# Antibody variants against a viral DNA polymerase I

The target is viral DNA polymerase I, possibly a single domain of it: MTIQTNVLNLTENEKKSGFQILETLEKGHFRDTLEDAINGGKMSDAERQTLRCVLNNIADTQPSLFKVHNDFIFALMVFSGI

The starting antibody Fv, with heavy and light chains each numbered sequentially, is: VH: QVQLQESGPGLVKPSETLSLTCTVSGFSVSGDLWHWVRQAPGKGLEWLGVITSSGRTYYNTPFTSRLTISVDTSKNQFSLKLSSVTAADTAVYYCAYMEGLYLDHWGQGTLVTVSS VL: EIVLTQSPDFQSVTPKEKVTITCRASQSVLSFLHWYQQKPDQSPKLLIKHAKKLESGIPSRFSGSGSGTDFTLTINSLEAEDAATYYCQQLRYLPLTFGQGTKLEIK

Structure prediction before any mutation:
């Protein structure tokens, strides 16, 4: 089985968590990039860097989301660190 | 509140398999991120690996061939098996729960000595 | 793998003094750097999360600062109960790594 390393592979539950987080973000580049990633978009190196910034923004501004959506946050950390 | 408790044999012979169980209370084991960390006597903390809510495992590089982390949802437990142990595997073993990319809750730790 | 280097390895300190411990990452971990306290024969306890956010129940004399590669844990007005080993931890990239530890003794 081959998993594309440029696509964020989510379980159904992780995807639900991802959309819940998405709804808390302001409109703009961060939100658009995250939405594309959750929907299985191919992510460039620049887009993975944007996802790292999304994680940092959530940690700074909405840390309770890390606790509630723990599984999605971890999946995003793994993916964005490739 | 999540509470974690390690259990298992305190003495393991070289070349055998170290086997530990972490019993989770106050929270379901099946929905989250469960880690093993160890600490050799007088030394620092060493991350061993994690099992995710989806059942995926990630192991620290030195352990990829010897380490298995698994979950038993019927007992609300997760476990560690480390095969082919040597004296270098003597350590206090901790189970831990991850939030926000940090280890928020830790078990009390259990010493495992590898000796003939 | 991200290497975290703490300084100092050991420090003997007088009560009520200010103590500063540093952690340097081999590459940027943004704000994904956390601090733990471990007293003898105890499990580690989370002190600071995301570089500067104090964990609930931790005394306000503890604080954290930094981002990227350079981080600091500060203990204002050290108390005897603060004698412990302190570890930084990152998880921007797998594997999860800890610093080597900083042991504080009270004298």
């Amino acid at each position: 089985m081959t998993i594309q390393t440029n696509v964020l592979n989510l379980t159904e539950n992780e995807k639900k968590s991802g959309f819940q987080i998405l709804e808390t973000l302001e409109k703009g580049h961060f939100r658009d990039t995250l939405e594309d990633a959750i929907n299985g978009g191919k992510m460039s190196d620049a887009e993975r860097q944007t996802l790292r910034c999304v994680l940092n923004n959530i940690a700074d501004t909405q840390p309770s989301l890390f606790k509630v959506h723990n599984d999605f946050i971890f999946a995003l950390m793994v993916f964005s660190g490739i | 509140q999540v509470q974690l408790q390690e259990s298992g044999p305190g003495l393991v012979k070289p070349s055998e398999t170290l086997s530990l169980t972490c019993t989770v209370s106050g929270f379901s084991v099946s929905g989250d991120l469960w880690h093993w960390v160890r600490q050799a006597p007088g030394k620092g903390l060493e991350w061993l690996g994690v099992i995710t809510s989806s059942g995926r495992t990630y192991y620290n590089t030195p352990f990829t061939s010897r380490l298995t982390i698994s979950v038993d949802t019927s007992k609300n437990q997760f476990s560690l098996k480390l095969s082919s142990v040597t004296a270098a595997d003597t350590a206090v073993y901790y189970c831990a729960y991850m939030e926000g990319l940090y280890l928020d809750h830790w078990g009390q730790g259990t010493l495992v000595t590898v000796s003939s | 793998e991200i290497v975290l280097t703490q300084s100092p390895d050991f420090q003997s300190v007088t009560p009520k003094e200010k103590v500063t411990i540093t952690c340097r990452a081999s590459q940027s971990v943004l704000s994904f750097l956390h601090w733990y306290q471990q007293k003898p024969d105890q499990s580690p306890k989370l002190l600071i999360k995301h570089a500067k956010k104090l964990e609930s129940g931790i005394p306000s004399r503890f604080s954290g600062s930094g981002s990227g590669t350079d981080f600091t844990l500060t203990i204002n007005s050290l108390e005897a109960e603060d004698a412990a080993t302190y570890y930084c931890q990152q998880l921007r990239y797998l594997p999860l790594t800890f610093g080597q530890g900083t042991k504080l003794e009270i004298k």

Every structure and binding outcome here comes from computation, not from experiment.

1. What do light F32Y and Y93K do to the starting design? They weaken the modelled interaction, so the start remains the current lead. Light Phe32 rests against target Leu55, Asn56, Ala59 and Phe66, whereas tyrosine keeps only Asn56, perhaps because its hydroxyl suits this largely nonpolar patch poorly. Light Lys93 only grazes target Gly81, and the pose shifts.

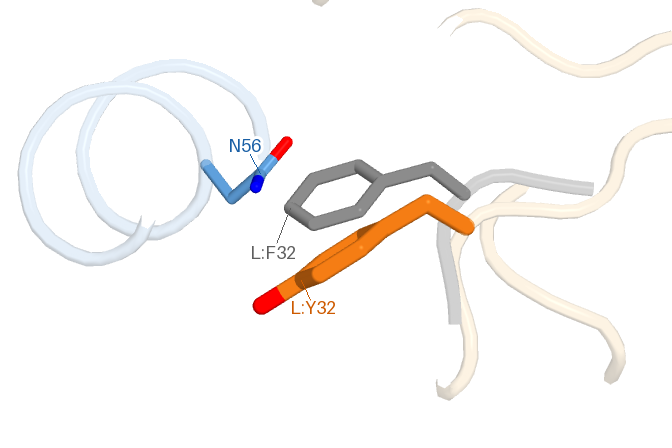
Light F32Y, with the old binder laid onto the new pose, the old side chain gray, the new one orange and target Asn56 blue. Each close-up shows one of several predicted models, with close polar atoms joined by dashes; some don't hold up in repeat predictions, and the text doesn't count them.

2. How do heavy Y58L and L101Y fare? The modelled interaction gets stronger, and this design becomes the current lead. In a shifted pose, heavy Tyr101 in CDR-H3 keeps leucine's contacts with target Phe66, Ile73 and Met77 and adds hydrogen bonds to the target backbone at Asn70 and Phe74. Heavy Leu58 gives up most of tyrosine's packing, though neither mutation can be credited separately.

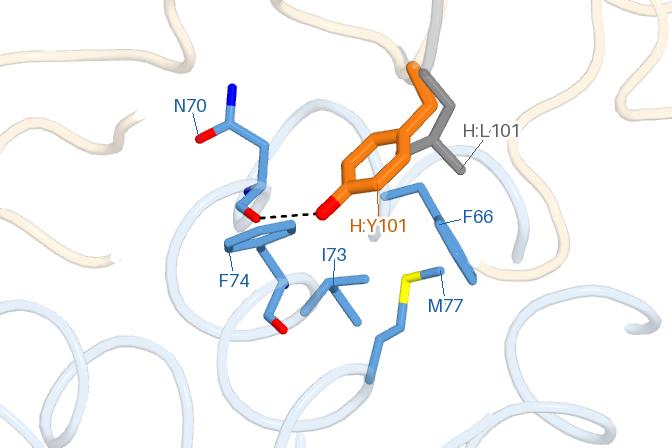
Heavy L101Y, overlaid on the new pose beside target Phe66, Asn70, Ile73, Phe74 and Met77.

3. What follows from light S31R, L91S and R92M? The modelled interaction becomes much weaker. The antibody adopts a different pose, with light Arg31 hydrogen bonding to target Asn57 and light Ser91 to target Asn56. Light 92 trades target Asn56 and Ala59 for Gln49 and Arg52. The rearrangement obscures which mutation is responsible.

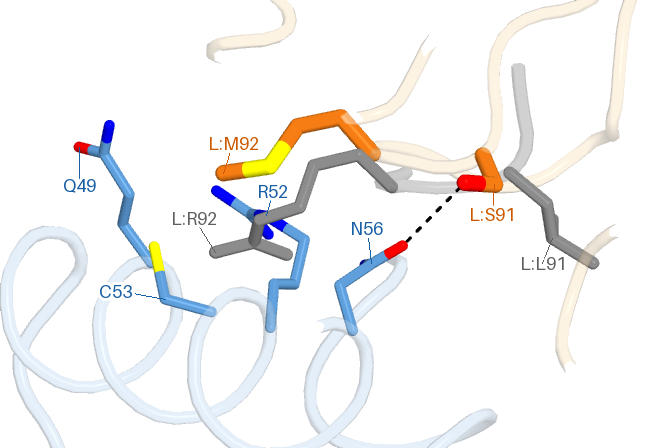
Light R92M and L91S, overlaid on the new pose near target Gln49, Arg52 and Asn56.

4. What happens with heavy L58Y and light R92D? Together they give a weaker modelled interaction. Heavy Tyr58 regains target Phe74 and Val78, and light Asp92 forms a salt bridge with target Arg52. As the pose shifts, however, light 92 leaves target Asn56 and Ala59, and heavy Arg56 leaves target Phe74 and Ala75, losses that may outweigh the gains.

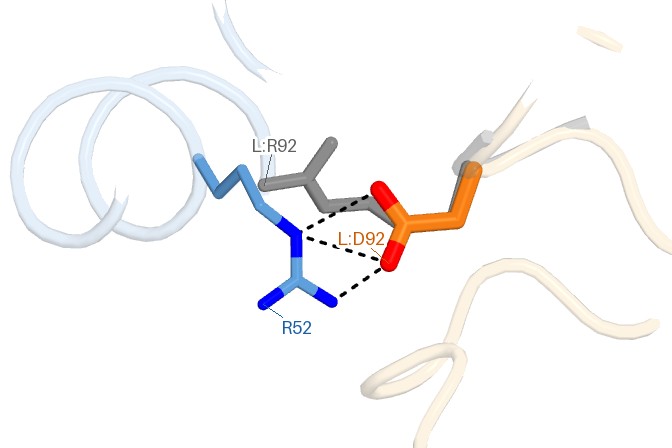
Light R92D, overlaid on the new pose beside target Arg52.

5. Where do heavy Y101L and light S31R leave the design? Its modelled interaction is much weaker. Heavy Leu101 still touches target Phe66 and Met77 but loses tyrosine's hydrogen bonds and its contact with target Ile73. Light Arg31 makes a salt bridge with target Asp60, while neighboring light Leu30 loses target Ala59 and Asp60. Either mutation could contribute.

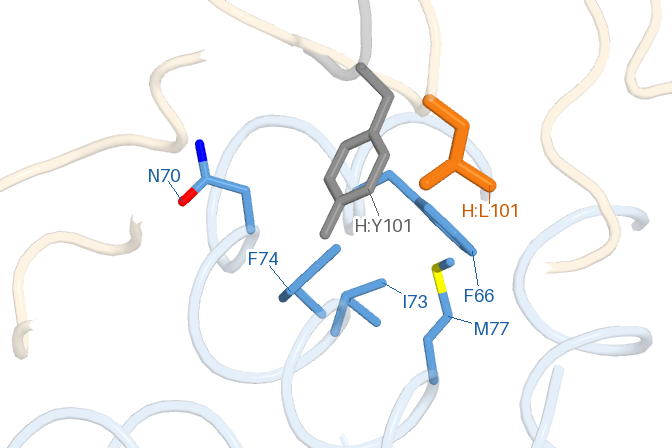
Heavy Y101L among target Phe66, Asn70, Ile73, Phe74 and Met77.

6. What comes of heavy L58Y with light L91S and R92M? They strengthen the modelled interaction, and all three enter the current lead. Heavy Tyr58 covers target Phe74 and Val78, and the shifted pose lets heavy Ser53 and Ser54 hydrogen bond to target Asp71. In CDR-L3, light Ser91 only brushes target Met77, while light Met92 lies against target Arg52, plausibly an easier neighbor for a neutral side chain than for another arginine.

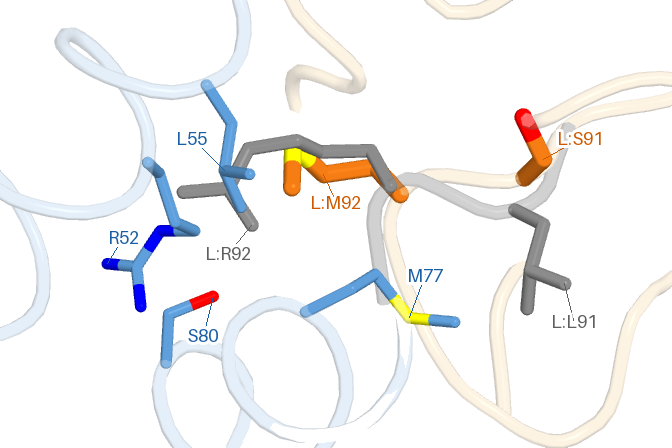
Light R92M and L91S, overlaid on the new pose near target Arg52 and Met77.

7. How does the design respond to heavy T52F and S54E with light M92S? The modelled interaction weakens sharply. Heavy Phe52 reaches target Asp71, Phe74 and Ala75, but heavy 53 and 54 lose their hydrogen bonds to that aspartate. Heavy Glu54 sits near target Glu14, which probably repels it. Light Ser92 replaces packing against target Arg52 with hydrogen bonding.

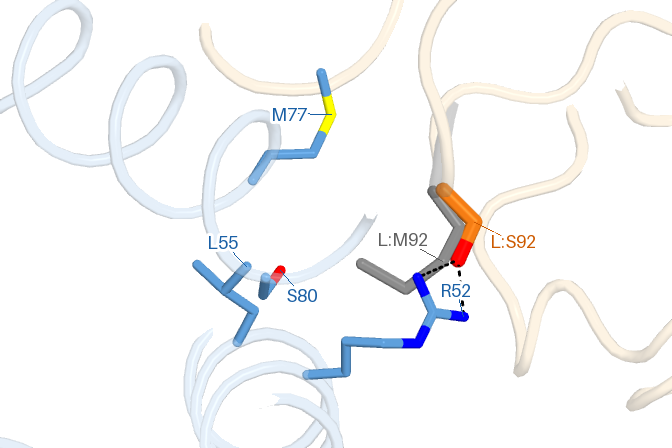
Light M92S near target Arg52, Leu55, Met77 and Ser80.

8. What is the effect of heavy F27R and L33K? A much weaker modelled interaction results. Heavy 27 has no lasting target contact either way. Heavy Lys33 retains target Phe74 and gains a salt bridge with target Asp71, yet heavy Gly31, Ser53 and Ser54 lose backbone hydrogen bonds to the target. A charge replacing leucine may disturb this arrangement.

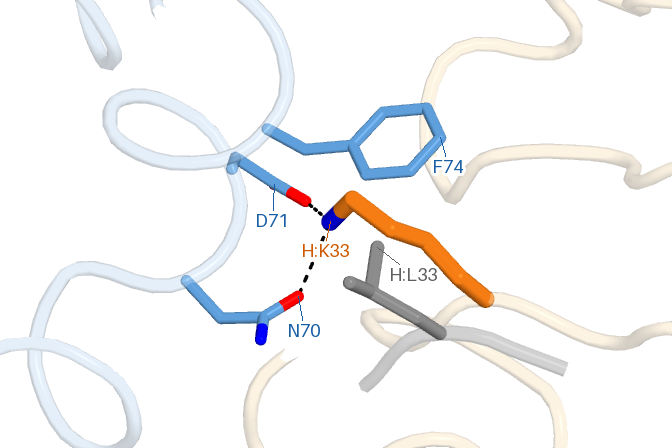
Heavy L33K beside target Asn70, Asp71 and Phe74.

9. What does light S31R do alone? It makes the modelled interaction weaker. Light Arg31 keeps the backbone hydrogen bond to target Asn56 and adds packing and a salt bridge with target Asp60. Meanwhile, heavy Tyr101 and light His50 lose target Ala59. The contacts do not clearly explain the outcome.

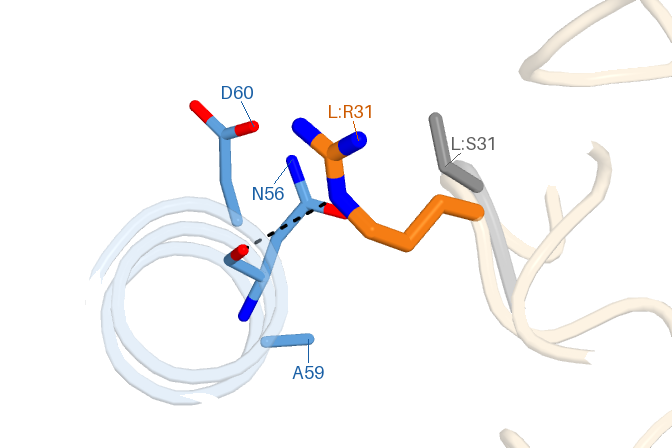
Light S31R beside target Asn56, Ala59 and Asp60.

10. How do heavy R56V and E99V compare with the current lead? The modelled interaction is far weaker. Heavy Arg56 hydrogen bonds to the backbone of target Asn9 and pairs with target Glu14, and valine does neither. Heavy Val99 still touches target Lys67 but cannot keep glutamate's salt bridge. Losing these complementary charges is a likely cost.

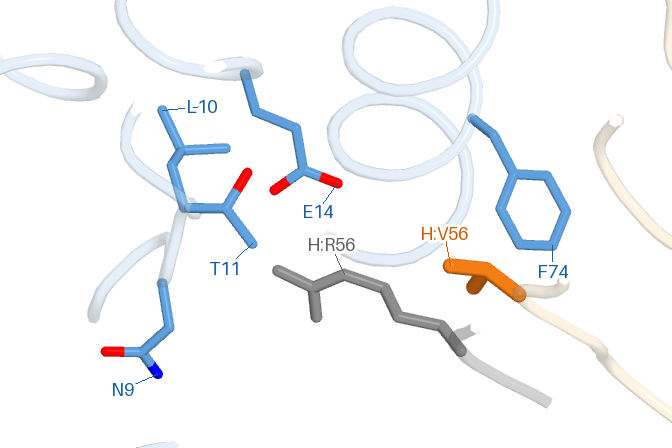
Heavy R56V near target Asn9, Glu14 and Phe74.

11. What happens with light Y93D? The modelled interaction gets much weaker. Light Tyr93 hydrogen bonds to target Arg52 and lies against both it and target Gly81. The aspartate variant cannot be placed reliably, so its contacts are unknown, but a short acid apparently cannot replace the ring.

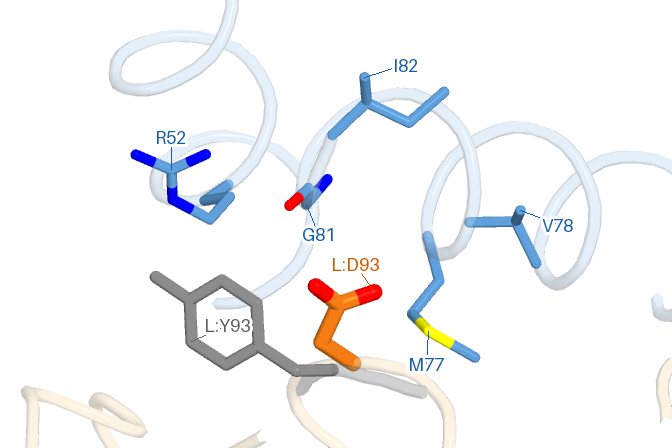
Light Y93D, laid onto the earlier pose near target Arg52 and Gly81.

12. How does light F32L fare? This mutation weakens the modelled interaction. Light Phe32 spans target Leu55, Asn56, Ala59 and Phe66, while leucine merely skims Asn56 and Ala59. Being nonpolar seems insufficient here without the ring's breadth.

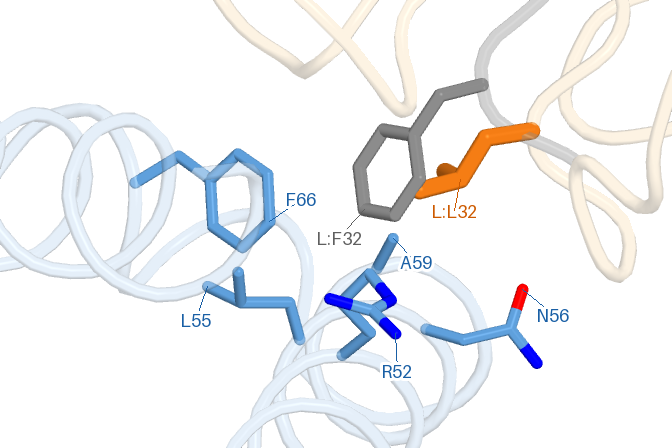
Light F32L among target Leu55, Asn56, Ala59 and Phe66.

13. What does heavy Y101L do alone? The modelled interaction grows stronger, making this the current lead. In the pose inherited from design 6, heavy Tyr101 contacts only target Ala59 and Phe66, without its earlier hydrogen bonds. Leucine settles among target Phe66, Ile73, Phe74 and Met77, a nonpolar cluster that appears to suit it. Designs 2 and 5 suggest this preference may depend on the surrounding residues and pose.

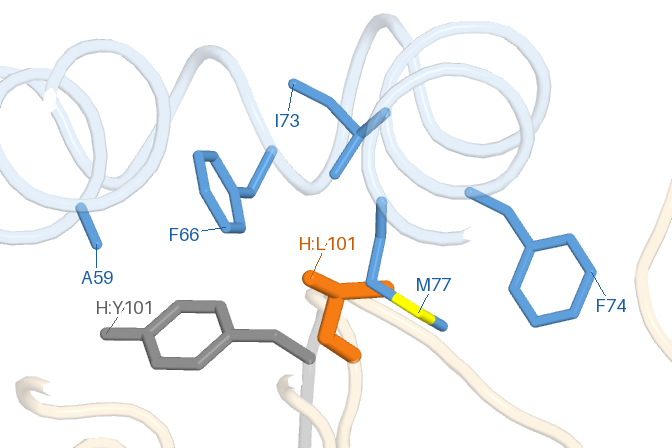
Heavy Y101L among target Ala59, Phe66, Ile73, Phe74 and Met77.

14. What follows from heavy Y58F and Y97N with light S31L? The modelled interaction stays about the same, and the current lead is kept. Heavy Phe58 preserves contact with target Phe74 and Val78, suggesting the hydroxyl is dispensable. Heavy 97 has little contact to lose. Light Leu31 retains the backbone hydrogen bond to target Asn56 and exchanges serine's side-chain bond for packing.

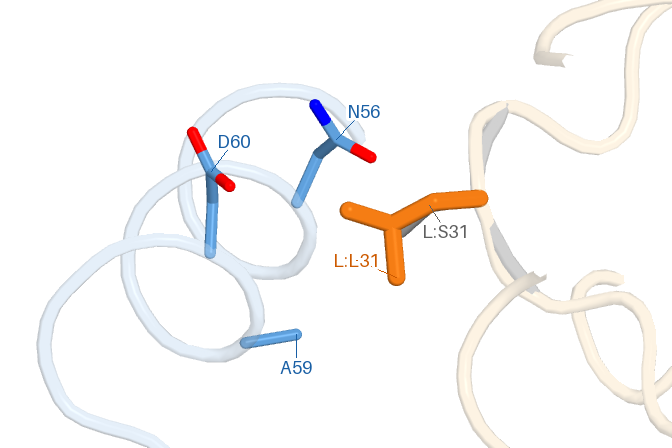
Light S31L beside target Asn56, Ala59 and Asp60.

15. What do heavy G31N and V50F bring? They leave the modelled interaction much weaker. Heavy Asn31 reaches target Lys67 and heavy Phe50 adds target Met77, but the pose shifts, breaking the hydrogen bonds from heavy Asp32 to target Asn70 and heavy Ser53 to target Asp71. The added bulk may displace these loops.

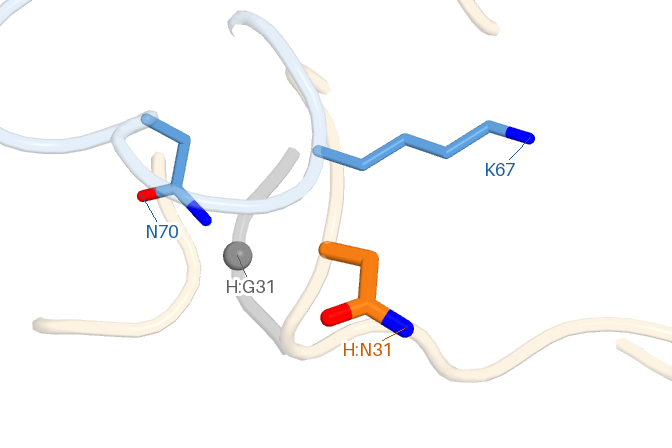
Heavy G31N, overlaid on the new pose beside target Lys67 and Asn70.

16. How do heavy T52L and R56N with light M92E turn out? The modelled interaction weakens greatly. Heavy Leu52 keeps target Phe74, and light Glu92 adds a salt bridge with target Arg52. Heavy Asn56 loses arginine's hydrogen bond to target Asn9, echoing design 10, although that alone may not explain so large a drop.

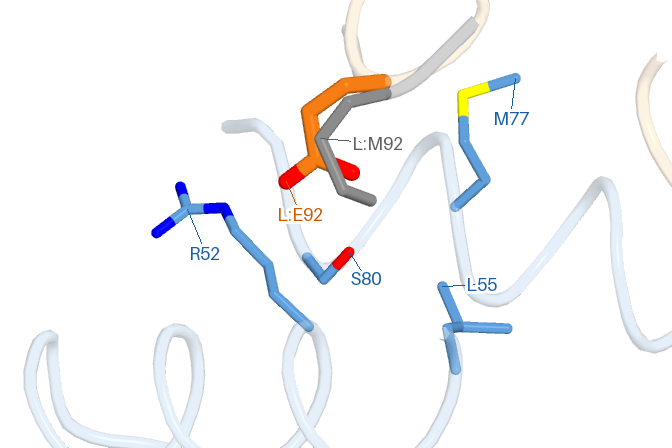
Light M92E near target Arg52, Leu55, Met77 and Ser80.

17. What about heavy T52S and Y97R with light M92S? This combination gives a far weaker modelled interaction. Heavy Ser52 gains a hydrogen bond to target Asp71, but heavy Arg97 approaches the likewise positive target Lys67, and light Ser92 scarcely reaches target Arg52 in the shifted pose. Repulsion and lost packing may both contribute.

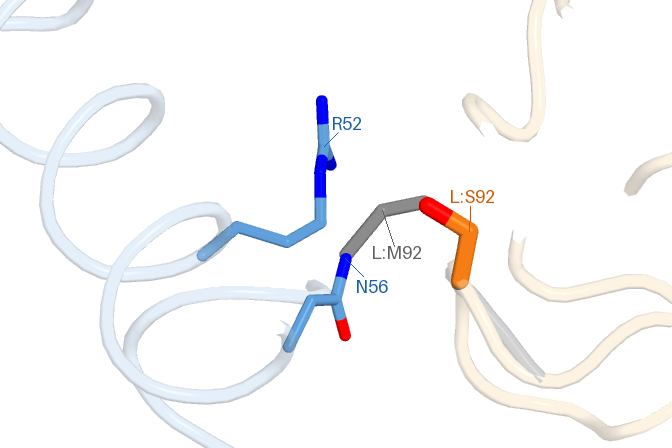
Light M92S, overlaid on the new pose beside target Arg52 and Asn56.

18. What results from heavy D32E and Y58F with light L94Y? The modelled interaction becomes much weaker. In the current lead, heavy Asp32 hydrogen bonds to target Asn70, and light Leu94 nestles against target Phe74, Met77 and Val78. The variant has no dependable pose to compare. Since design 14 tolerates heavy Y58F, the two enlarged side chains are likelier causes.

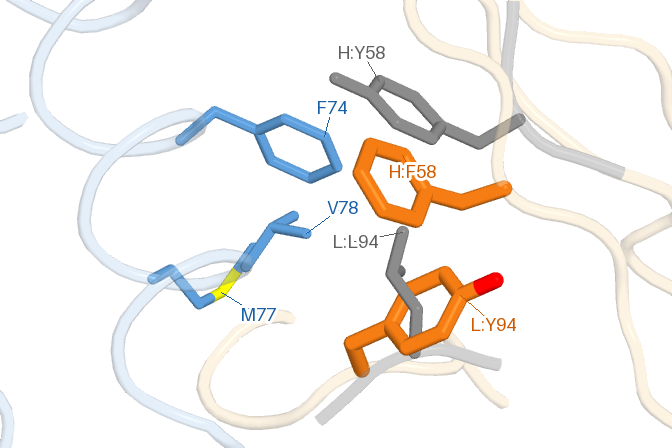
Light L94Y and heavy Y58F near target Phe74, Met77 and Val78.

The best design overall is design 13: VH: QVQLQESGPGLVKPSETLSLTCTVSGFSVSGDLWHWVRQAPGKGLEWLGVITSSGRTYYNTPFTSRLTISVDTSKNQFSLKLSSVTAADTAVYYCAYMEGLYLDHWGQGTLVTVSS VL: EIVLTQSPDFQSVTPKEKVTITCRASQSVLSFLHWYQQKPDQSPKLLIKHAKKLESGIPSRFSGSGSGTDFTLTINSLEAEDAATYYCQQSMYLPLTFGQGTKLEIK

Its modelled interaction is much stronger than the start's. Heavy 58 and 101 have returned to their starting residues, so the whole difference lies in light L91S and R92M, which are never tested apart.

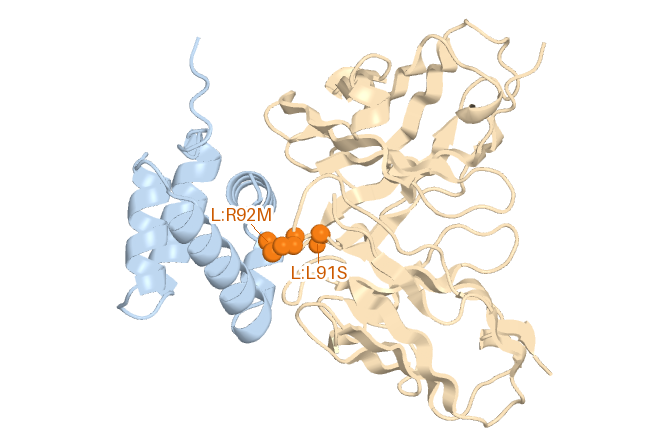
The final complex, with the target pale blue, the binder pale orange and side chains differing from the start as orange spheres.

The predictions favor nonpolar cover over target Phe66, Ile73, Phe74, Met77 and Val78, supplied by heavy Leu33, Val50 and Leu101, an aromatic ring at heavy 58, and light Leu94. Beside this patch, they favor hydrogen bonds from heavy Asp32 and the CDR-H3 backbone to target Asn70, from heavy Ser53 to target Asp71, and from the long heavy Arg56 to target Asn9. Around target Arg52 and Asn56, they favor light Phe32 and Tyr93, with small Ser91 and neutral Met92 together.

The predictions argue against arginine at light 31 and against giving up either of those light-chain rings. Less certainly, because the mutations come in groups, they disfavor extra bulk at heavy 50, heavy 52 or light 94, and new charges at heavy 33, 54 or 97. An added salt bridge is no assurance of a stronger modelled interaction with this target.